# Reading the interface between a nanobody and a glycosyltransferase

The starting design is a nanobody that sits against a strand and a helix of a glycosyltransferase from an unclassified Microcoleus, possibly one domain of the enzyme. All structures and outcomes here are computed predictions, untested by experiment.

Target: MKEEQLQKVALTITHAGMNTTLESLSYGVPLVAIPVANDQPGIAARIAYTGVGEVVSLKELSVAKLRSTIETVLTQDSYKQRAIQMQGGSSSLMSLP

Starting binder: QVQLVESGGGLVQAGDSLRLSCAASGLTSSIFSMGWFRQAPGREREFVASIRWSDGKTYGTDSVKGRFAISRDNAKNTMYLQMNSLKPEDTAVYYCAAWGLSGYYYVVEYWGQGTQVTVSS

Predicted structure:
Amino acid sequence: MKEEQLQKVALTITHAGMNTTLESLSYGVPLVAIPVANDQPGIAARIAYTGVGEVVSLKELSVAKLRSTIETVLTQDSYKQRAIQMQGGSSSLMSLP
Amino acid sequence: QVQLVESGGGLVQAGDSLRLSCAASGLTSSIFSMGWFRQAPGREREFVASIRWSDGKTYGTDSVKGRFAISRDNAKNTMYLQMNSLKPEDTAVYYCAAWGLSGYYYVVEYWGQGTQVTVSS
Repeated sequence: MKEEQLQKVALTITHAGMNTTLESLSYGVPLVAIPVANDQPGIAARIAYTGVGEVVSLKELSVAKLRSTIETVLTQDSYKQRAIQMQGGSSSLMSLP
Repeated sequence: QVQLVESGGGLVQAGDSLRLSCAASGLTSSIFSMGWFRQAPGREREFVASIRWSDGKTYGTDSVKGRFAISRDNAKNTMYLQMNSLKPEDTAVYYCAAWGLSGYYYVVEYWGQGTQVTVSS
């Protein structure tokens, strides 16, 4: 992404793959996860538990549900604060209880 | 490039009204929402209200419900926050924000510089 096109990335929408999740958190960016397969449901559960994002399951997926979930993450500062904490290396997604 | 400029802040007494404006330039078709946040000294920035850009549907936080109203003027690319029955607790810097899609996977945000609202008792 070009710097002038990005004033600031506020949120990543993802299937909750490990690489994408860690990359997003390395920039302090919270997530909306839509897990589909593989390790994604487990990673999505950790995203929700740590407070770095929210999860929309395939059963719940709709334009309205995705929109409202995005707005929740964008408007509640806790998601960003938690993502920044993980960016700083003070905790990691894999160190969850 | 998207630029947001707030205006309309000032010093008022409790019970007064103010109308904030956010003039937007450089909006692209990828912008899907705009909104207002506020930050008081020593406190975290908090969401106030937002408006979906496509159809004007609004959302607002409980602490301002019934007192503040968000609206827009599409012809001027301007968003407004009408603030009624102001309380000293509403004292803050008010920020305009806009959200858009970048590619398939990213939501990006743009911020104005903020406008000070001070409500004296």

Numbering runs sequentially along each chain, not by an antibody scheme. The binder's third loop, CDR3, forms backbone hydrogen bonds with target Lys8, Ala10, Leu11 and Ile13. Along the helix, binder Arg52, Tyr59, Trp99 and Phe47 rest against target Arg67, Glu71, Leu74 and Thr75, respectively.

All substitutions are in the binder. Each variant is built on and compared with the baseline, the best design so far, and is carried forward only if it improves on it.

## The binder's loops on the helix and strand

Problem: Could Ser33Tyr give the binder a tighter hold on the target?

Solution: No, a far looser hold is predicted. Binder Ser33, in CDR1, has no consistent contact, and with tyrosine the complex cannot be placed reliably. The ring may be too bulky here.

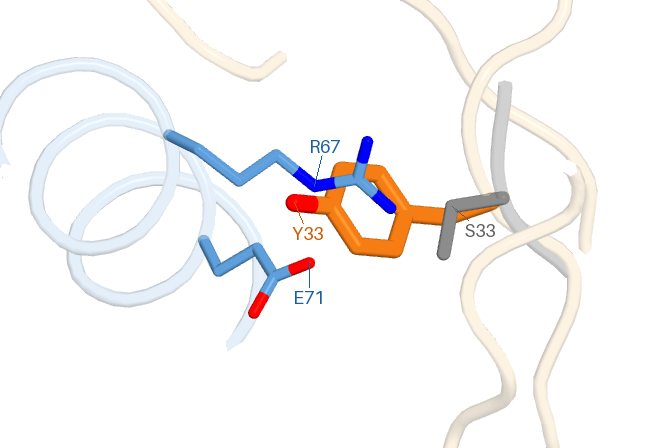
Ser33Tyr is overlaid on the baseline pose near target Arg67 and Glu71, with the old side chain gray, the new one orange and target residues blue. In every panel, a dashed line is a polar contact in that particular model; only those that persist from model to model count as bonds in the text.

Problem: Does the Trp99Arg variant show enhanced affinity over the baseline?

Solution: Yes, predicted affinity is greatly enhanced, and this becomes the baseline. In CDR3, tryptophan's packing against target Leu74 gives way to a hydrogen bond from arginine to that residue's backbone. A long, flexible donor plausibly suits a carbonyl near the helix end. Binder Ile31 and Ser54 gain hydrogen bonds to target Arg67 and Glu71, respectively. Binder Phe47 leaves target Thr75, but like-charge pairings also disappear, between binder Glu44 and target Asp77 and between binder Arg52 and target Arg67.

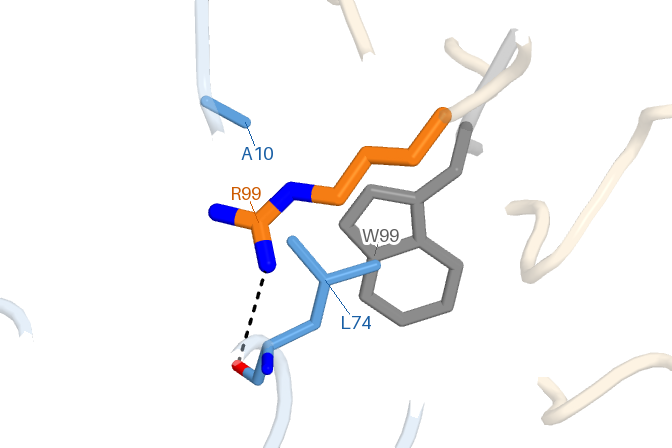
Trp99Arg is shown with target Ala10 and Leu74.

Problem: What would you expect from Ser29Leu/Tyr105Arg/Val107Pro?

Solution: Expect much weaker binding. In the baseline, binder Ser29 grazes target Arg67, while binder Tyr105 and Val107 pair with the target strand. The variant has no dependable pose. Proline lacks an amide hydrogen and could break that pairing, though its effect is not isolated.

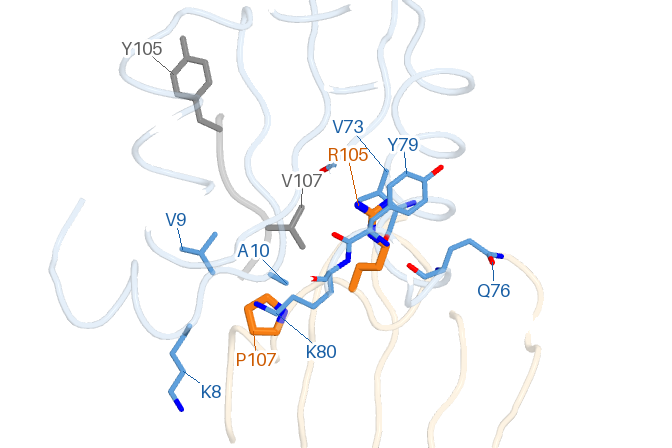
Val107Pro and Tyr105Arg are overlaid on the baseline pose, with target residues including Lys8, Val9 and Ala10.

Problem: Does Tyr106Phe/Val108Ile favour binding or disfavour it?

Solution: It is predicted to disfavour binding. Both CDR3 positions keep their partners: 106 lies against target Met1, Val9 and Thr12, and 108 against target Val9. The contacts do not explain the cost of removing a hydroxyl and adding a carbon.

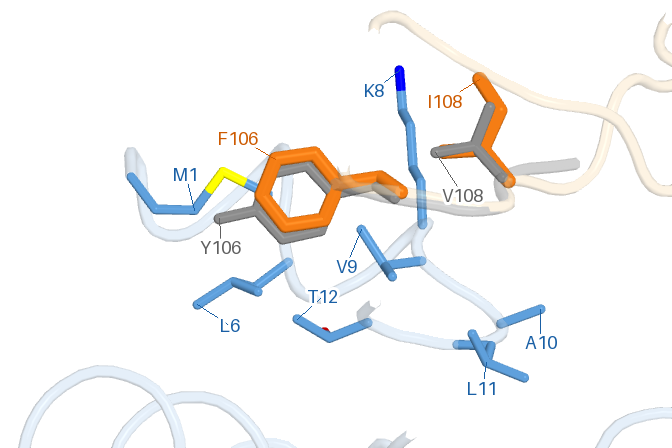
Tyr106Phe/Val108Ile appears with target residues including Met1, Val9 and Thr12.

Problem: What does Tyr105Ile do to the interaction?

Solution: It greatly loosens the modelled interaction. The backbone hydrogen bond to target Ile13 survives, and binder Arg52 gains packing against target Glu71, so the contacts leave the loss unexplained. Tyrosine may support the loop's shape better than branched isoleucine.

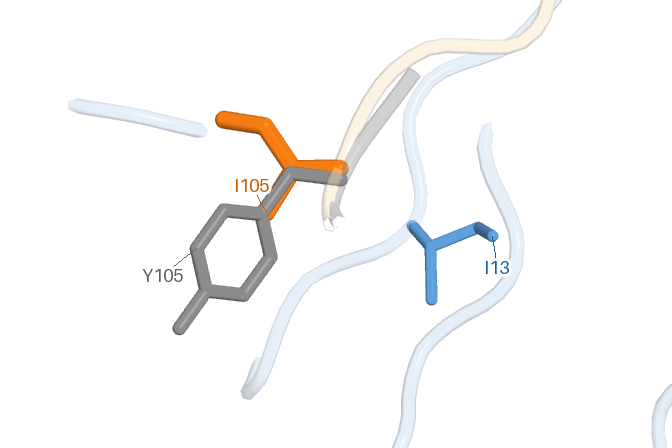
Tyr105Ile is shown beside target Ile13.

Problem: Suppose Ile31Pro/Phe32Tyr/Tyr105Asp is introduced. What happens to binding?

Solution: Predicted binding decreases sharply. In the baseline, the backbone of binder Ile31 bonds to target Arg67, and binder Phe32 nestles against target Arg67, Ile70 and Leu74. The pose shifts, and all three substituted positions lose stable contact, including the bond to target Ile13. Disturbing both helix and strand contacts probably contributes.

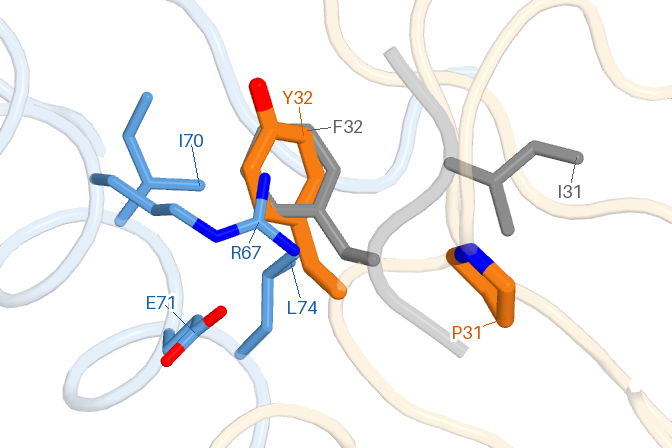
Phe32Tyr and Ile31Pro appear with target Arg67, Ile70, Glu71 and Leu74.

Problem: Could Ile31Asp/Ser54Gly/Val107Lys give a tighter hold?

Solution: No, the computed hold is looser. Binder positions 31 and 54 lose their hydrogen bonds to the helix. In a different pose, binder Lys107 bonds to the backbone of target Gln85 and leans on target Met86, replacing valine's strand pairing and its packing against target Leu11 and Leu74. A charge may be unwelcome between those leucines.

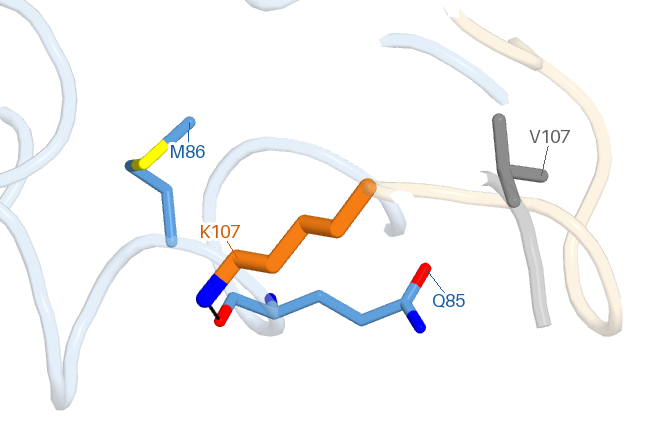
Val107Lys is shown near target Gln85 and Met86, with the old binder overlaid on the new pose.

Problem: Does Ser29Thr/Arg99Pro/Val107Ala enhance affinity over the baseline?

Solution: No, predicted affinity is greatly diminished, and no reliable pose emerges. Proline cannot reproduce arginine's hydrogen bond to target Leu74 and may distort CDR3, but the three substitutions cannot be judged separately here.

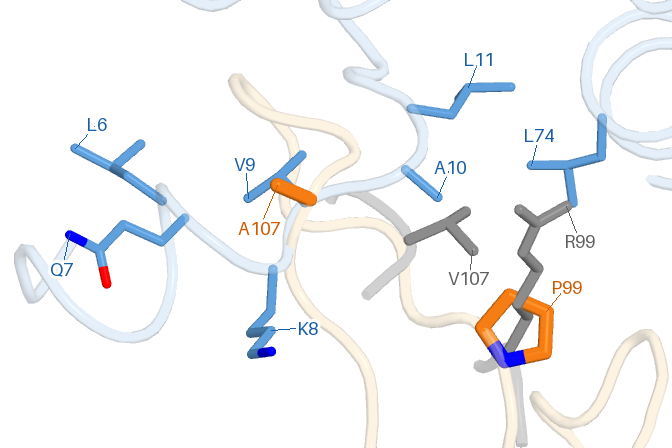
Val107Ala and Arg99Pro are overlaid on the baseline pose near target Ala10, Leu11 and Leu74.

Problem: What would you expect from Val107Ala/Val108Lys?

Solution: Expect stronger binding; this variant becomes the baseline. Binder Ala107 gives up packing against target Leu11 but keeps its backbone bonds to target Ala10 and Leu11 and its contact with target Leu74. Binder Lys108 only brushes target Lys8, Val9 and Ala10, whereas valine packed against Val9.

On the helix, binder Phe32 gains contact with target Glu71, while binder Ser33 now touches target Leu74 and hydrogen-bonds to target Thr75. Lighter packing at the strand may let CDR1 settle closer, although neither substitution can take sole credit.

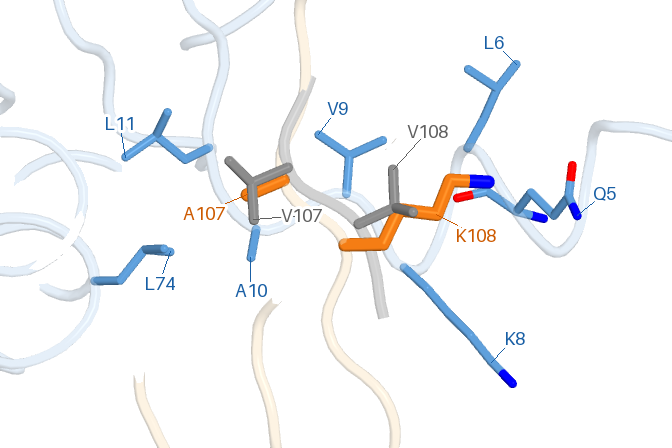
Val107Ala/Val108Lys appears with target residues including Lys8, Val9, Ala10, Leu11 and Leu74.

## CDR2 and its neighbours along the helix

Problem: Does Ser50Glu favour binding or disfavour it?

Solution: The prediction is that it disfavours binding. Binder Ser50, in CDR2, sits against target Thr75 and bonds to its backbone, whereas glutamate merely skims target Leu74 and Thr75. Binder Ser33 loses its contacts with both, and binder Asp55 approaches the like-charged target Glu71. The longer, acidic side chain seems to unsettle a close fit.

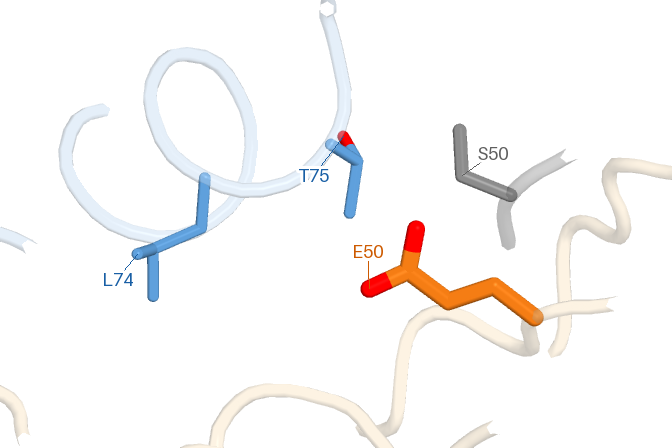
Ser50Glu is shown with target Leu74 and Thr75.

Problem: What does Trp53Ser/Glu109Asp do to the interaction?

Solution: It loosens the predicted interaction severely, leaving the pose uncertain. In the baseline, binder Trp53 hardly reaches target Glu71, and binder Glu109 only grazes target Lys8 and Ala10. Such faint contacts do not explain the loss; either residue might help shape its loop.

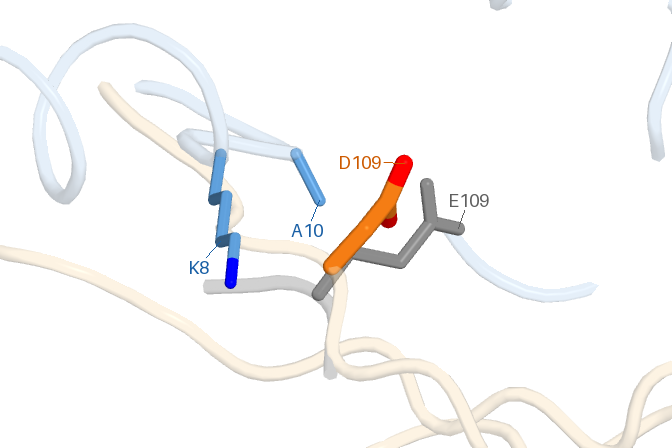
Glu109Asp is overlaid on the baseline pose beside target Lys8 and Ala10.

Problem: If Phe32Gly/Tyr105Gln is introduced, what happens to binding?

Solution: Computed binding decreases steeply. Binder Phe32 covers target Arg67, Ile70, Glu71 and Leu74, while glycine makes only glancing contact with the helix. The pose shifts, and binder Ser33 and Ser54 each lose a hydrogen bond. Binder Gln105 keeps its backbone bond to target Ile13, but so did isoleucine, so either substitution may contribute.

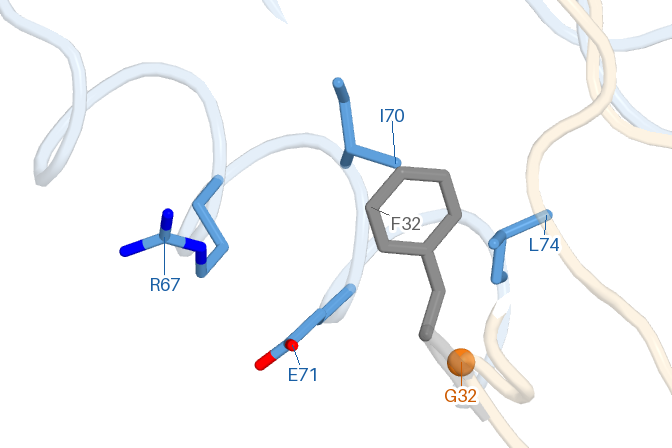
Phe32Gly appears with target Arg67, Ile70, Glu71 and Leu74.

Problem: Could Ser50Arg give a tighter hold?

Solution: No, a looser hold is predicted. Arginine forms a salt bridge with target Asp77, and binder Tyr59 and Arg99 gain contacts too. However, serine's bond to the backbone of target Thr75 disappears, along with binder Ser33's contacts to target Leu74 and Thr75. Both charges fare worse at position 50, suggesting that small size and the hydroxyl matter more.

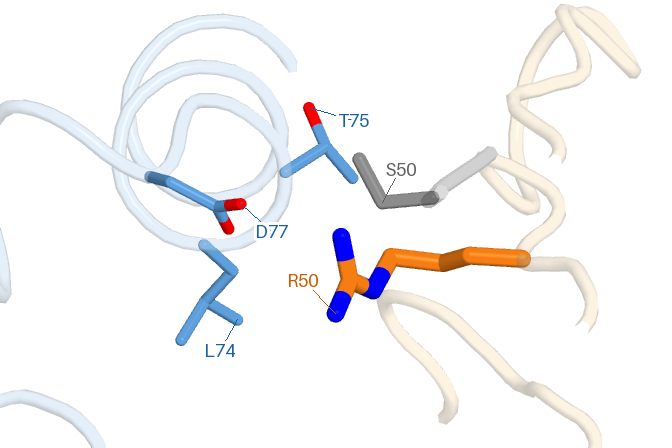
Ser50Arg is shown with target Leu74, Thr75 and Asp77.

Problem: Does the Ser54Asn variant show enhanced affinity?

Solution: No, modelled affinity is much diminished. Binder Ser54 hydrogen-bonds to target Glu71 through both backbone and side chain. Asparagine keeps a side-chain bond and adds packing, but loses the backbone bond. A short hydroxyl side chain may let both donors reach the carboxylate together.

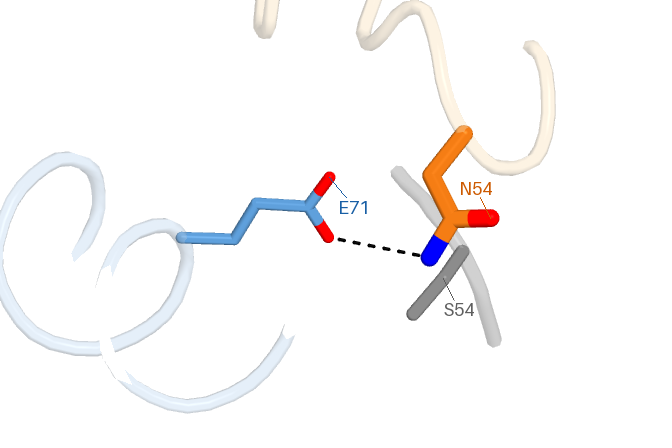
Ser54Asn is shown beside target Glu71.

Problem: What would you expect from Ser54Tyr?

Solution: Expect far weaker binding. No trustworthy pose is found, so the new contacts are unknown. Tyrosine retains a hydroxyl, but its ring probably holds that group too far out to reproduce serine's paired bonds to target Glu71.

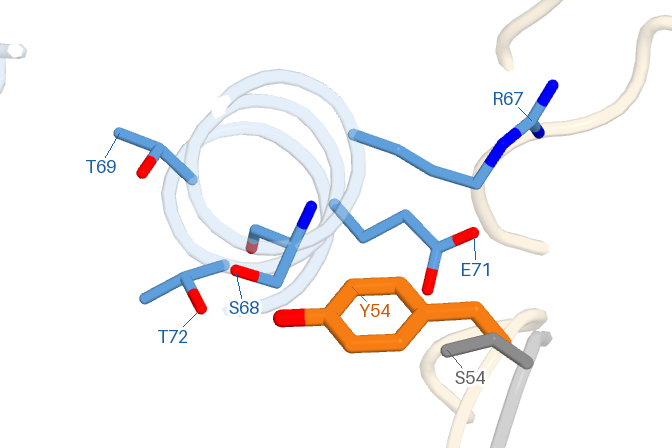
Ser54Tyr is overlaid on the baseline pose near target Arg67, Glu71 and Thr72.

## Around target Leu74 and Arg67

Problem: Does Ala107Leu favour binding or disfavour it?

Solution: It strongly disfavours predicted binding. Leucine keeps the strand pairing and the contact with target Leu74, and adds packing against target Leu11 and Ile70, while binder Ser33 loses packing against target Thr75. The extra bulk may wedge the surfaces apart, so more hydrophobic contact need not mean a better fit.

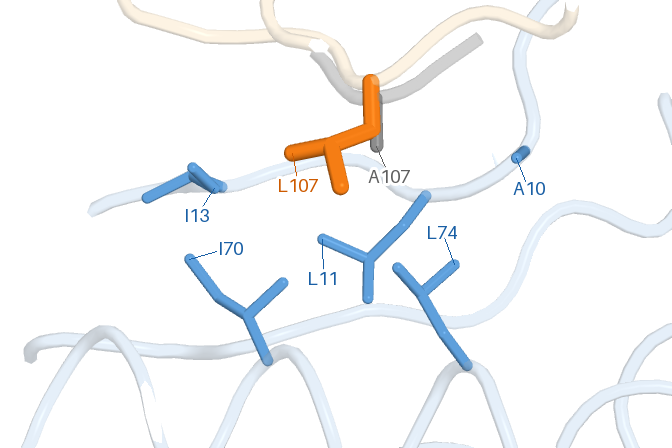
Ala107Leu appears with target Ala10, Leu11, Ile13, Ile70 and Leu74.

Problem: What does Phe32Leu/Ile51Val/Ser54Thr do to the interaction?

Solution: It tightens the predicted interaction and becomes the baseline. Binder Leu32 still covers target Arg67, Glu71 and Leu74, though no longer Ile70, and binder position 51 remains marginal to target Thr75. Binder Thr54 keeps both bonds to target Glu71 and adds one to target Arg67.

Binder Ser33 loses some packing, but binder Ser30 gains a hydrogen bond to target Arg67, and the backbone of binder Trp53 gains one to target Glu71. This richer polar network may explain the improvement, which belongs to the three substitutions together.

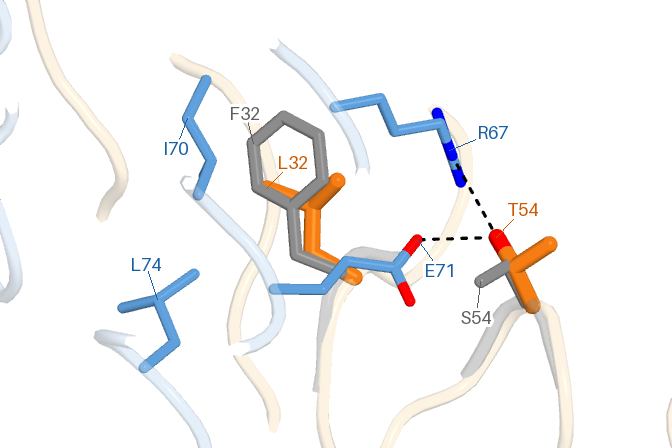
Phe32Leu and Ser54Thr are shown with target Arg67, Ile70, Glu71 and Leu74.

Problem: Suppose Ile31Trp/Leu32Tyr/Lys108Trp is introduced. What happens to binding?

Solution: Predicted binding decreases greatly, and the binder cannot be positioned with confidence. In the baseline, binder Ile31 and Leu32 engage the helix, while binder Lys108 skims target Lys8 and Ala10. Three large aromatic side chains may crowd these sites, but none is tested alone.

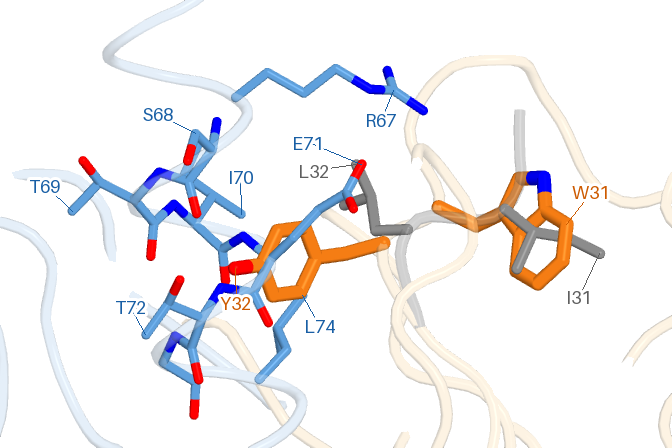
Leu32Tyr and Ile31Trp are overlaid on the baseline pose along target Arg67 through Leu74.

## The whole interface

The best design is: QVQLVESGGGLVQAGDSLRLSCAASGLTSSILSMGWFRQAPGREREFVASVRWTDGKTYGTDSVKGRFAISRDNAKNTMYLQMNSLKPEDTAVYYCAARGLSGYYYAKEYWGQGTQVTVSS

It carries Phe32Leu/Ile51Val/Ser54Thr/Trp99Arg/Val107Ala/Val108Lys. Its interface is modelled with confidence, and it is predicted to bind far better than the starting design.

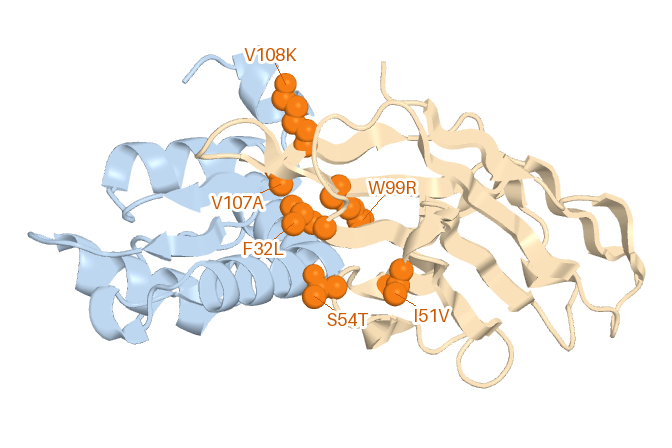
The final complex shows the target in pale blue and the binder in pale orange, with side chains that differ from the start as orange spheres.

## What this target wants from a binder

The predictions favour a binder that pairs CDR3 with the target strand while fitting closely against the helix. At the strand, binder Tyr105 and Ala107 supply backbone bonds to target Ala10, Leu11 and Ile13, with binder Tyr106 packing alongside. Position 107 does best small, and position 105 prefers tyrosine to isoleucine even though its contact is through the backbone. Arginine at binder position 99, bonding to the backbone of target Leu74, is the one improvement traced to a single substitution.

At the helix, the predictions favour a hydrophobic side chain such as leucine or phenylalanine at binder position 32, surrounded by small hydroxyl residues. Serines at binder positions 33 and 50 suit target Thr75, and serine or threonine at binder position 54 suits target Glu71.

They disfavour bulk at binder positions 33, 54 and 107, and long charged side chains at 50. Variants with proline in the contacting loops also fare poorly, though always alongside other substitutions. A new salt bridge or extra packing is not expected to help if it disturbs the close fit along the helix.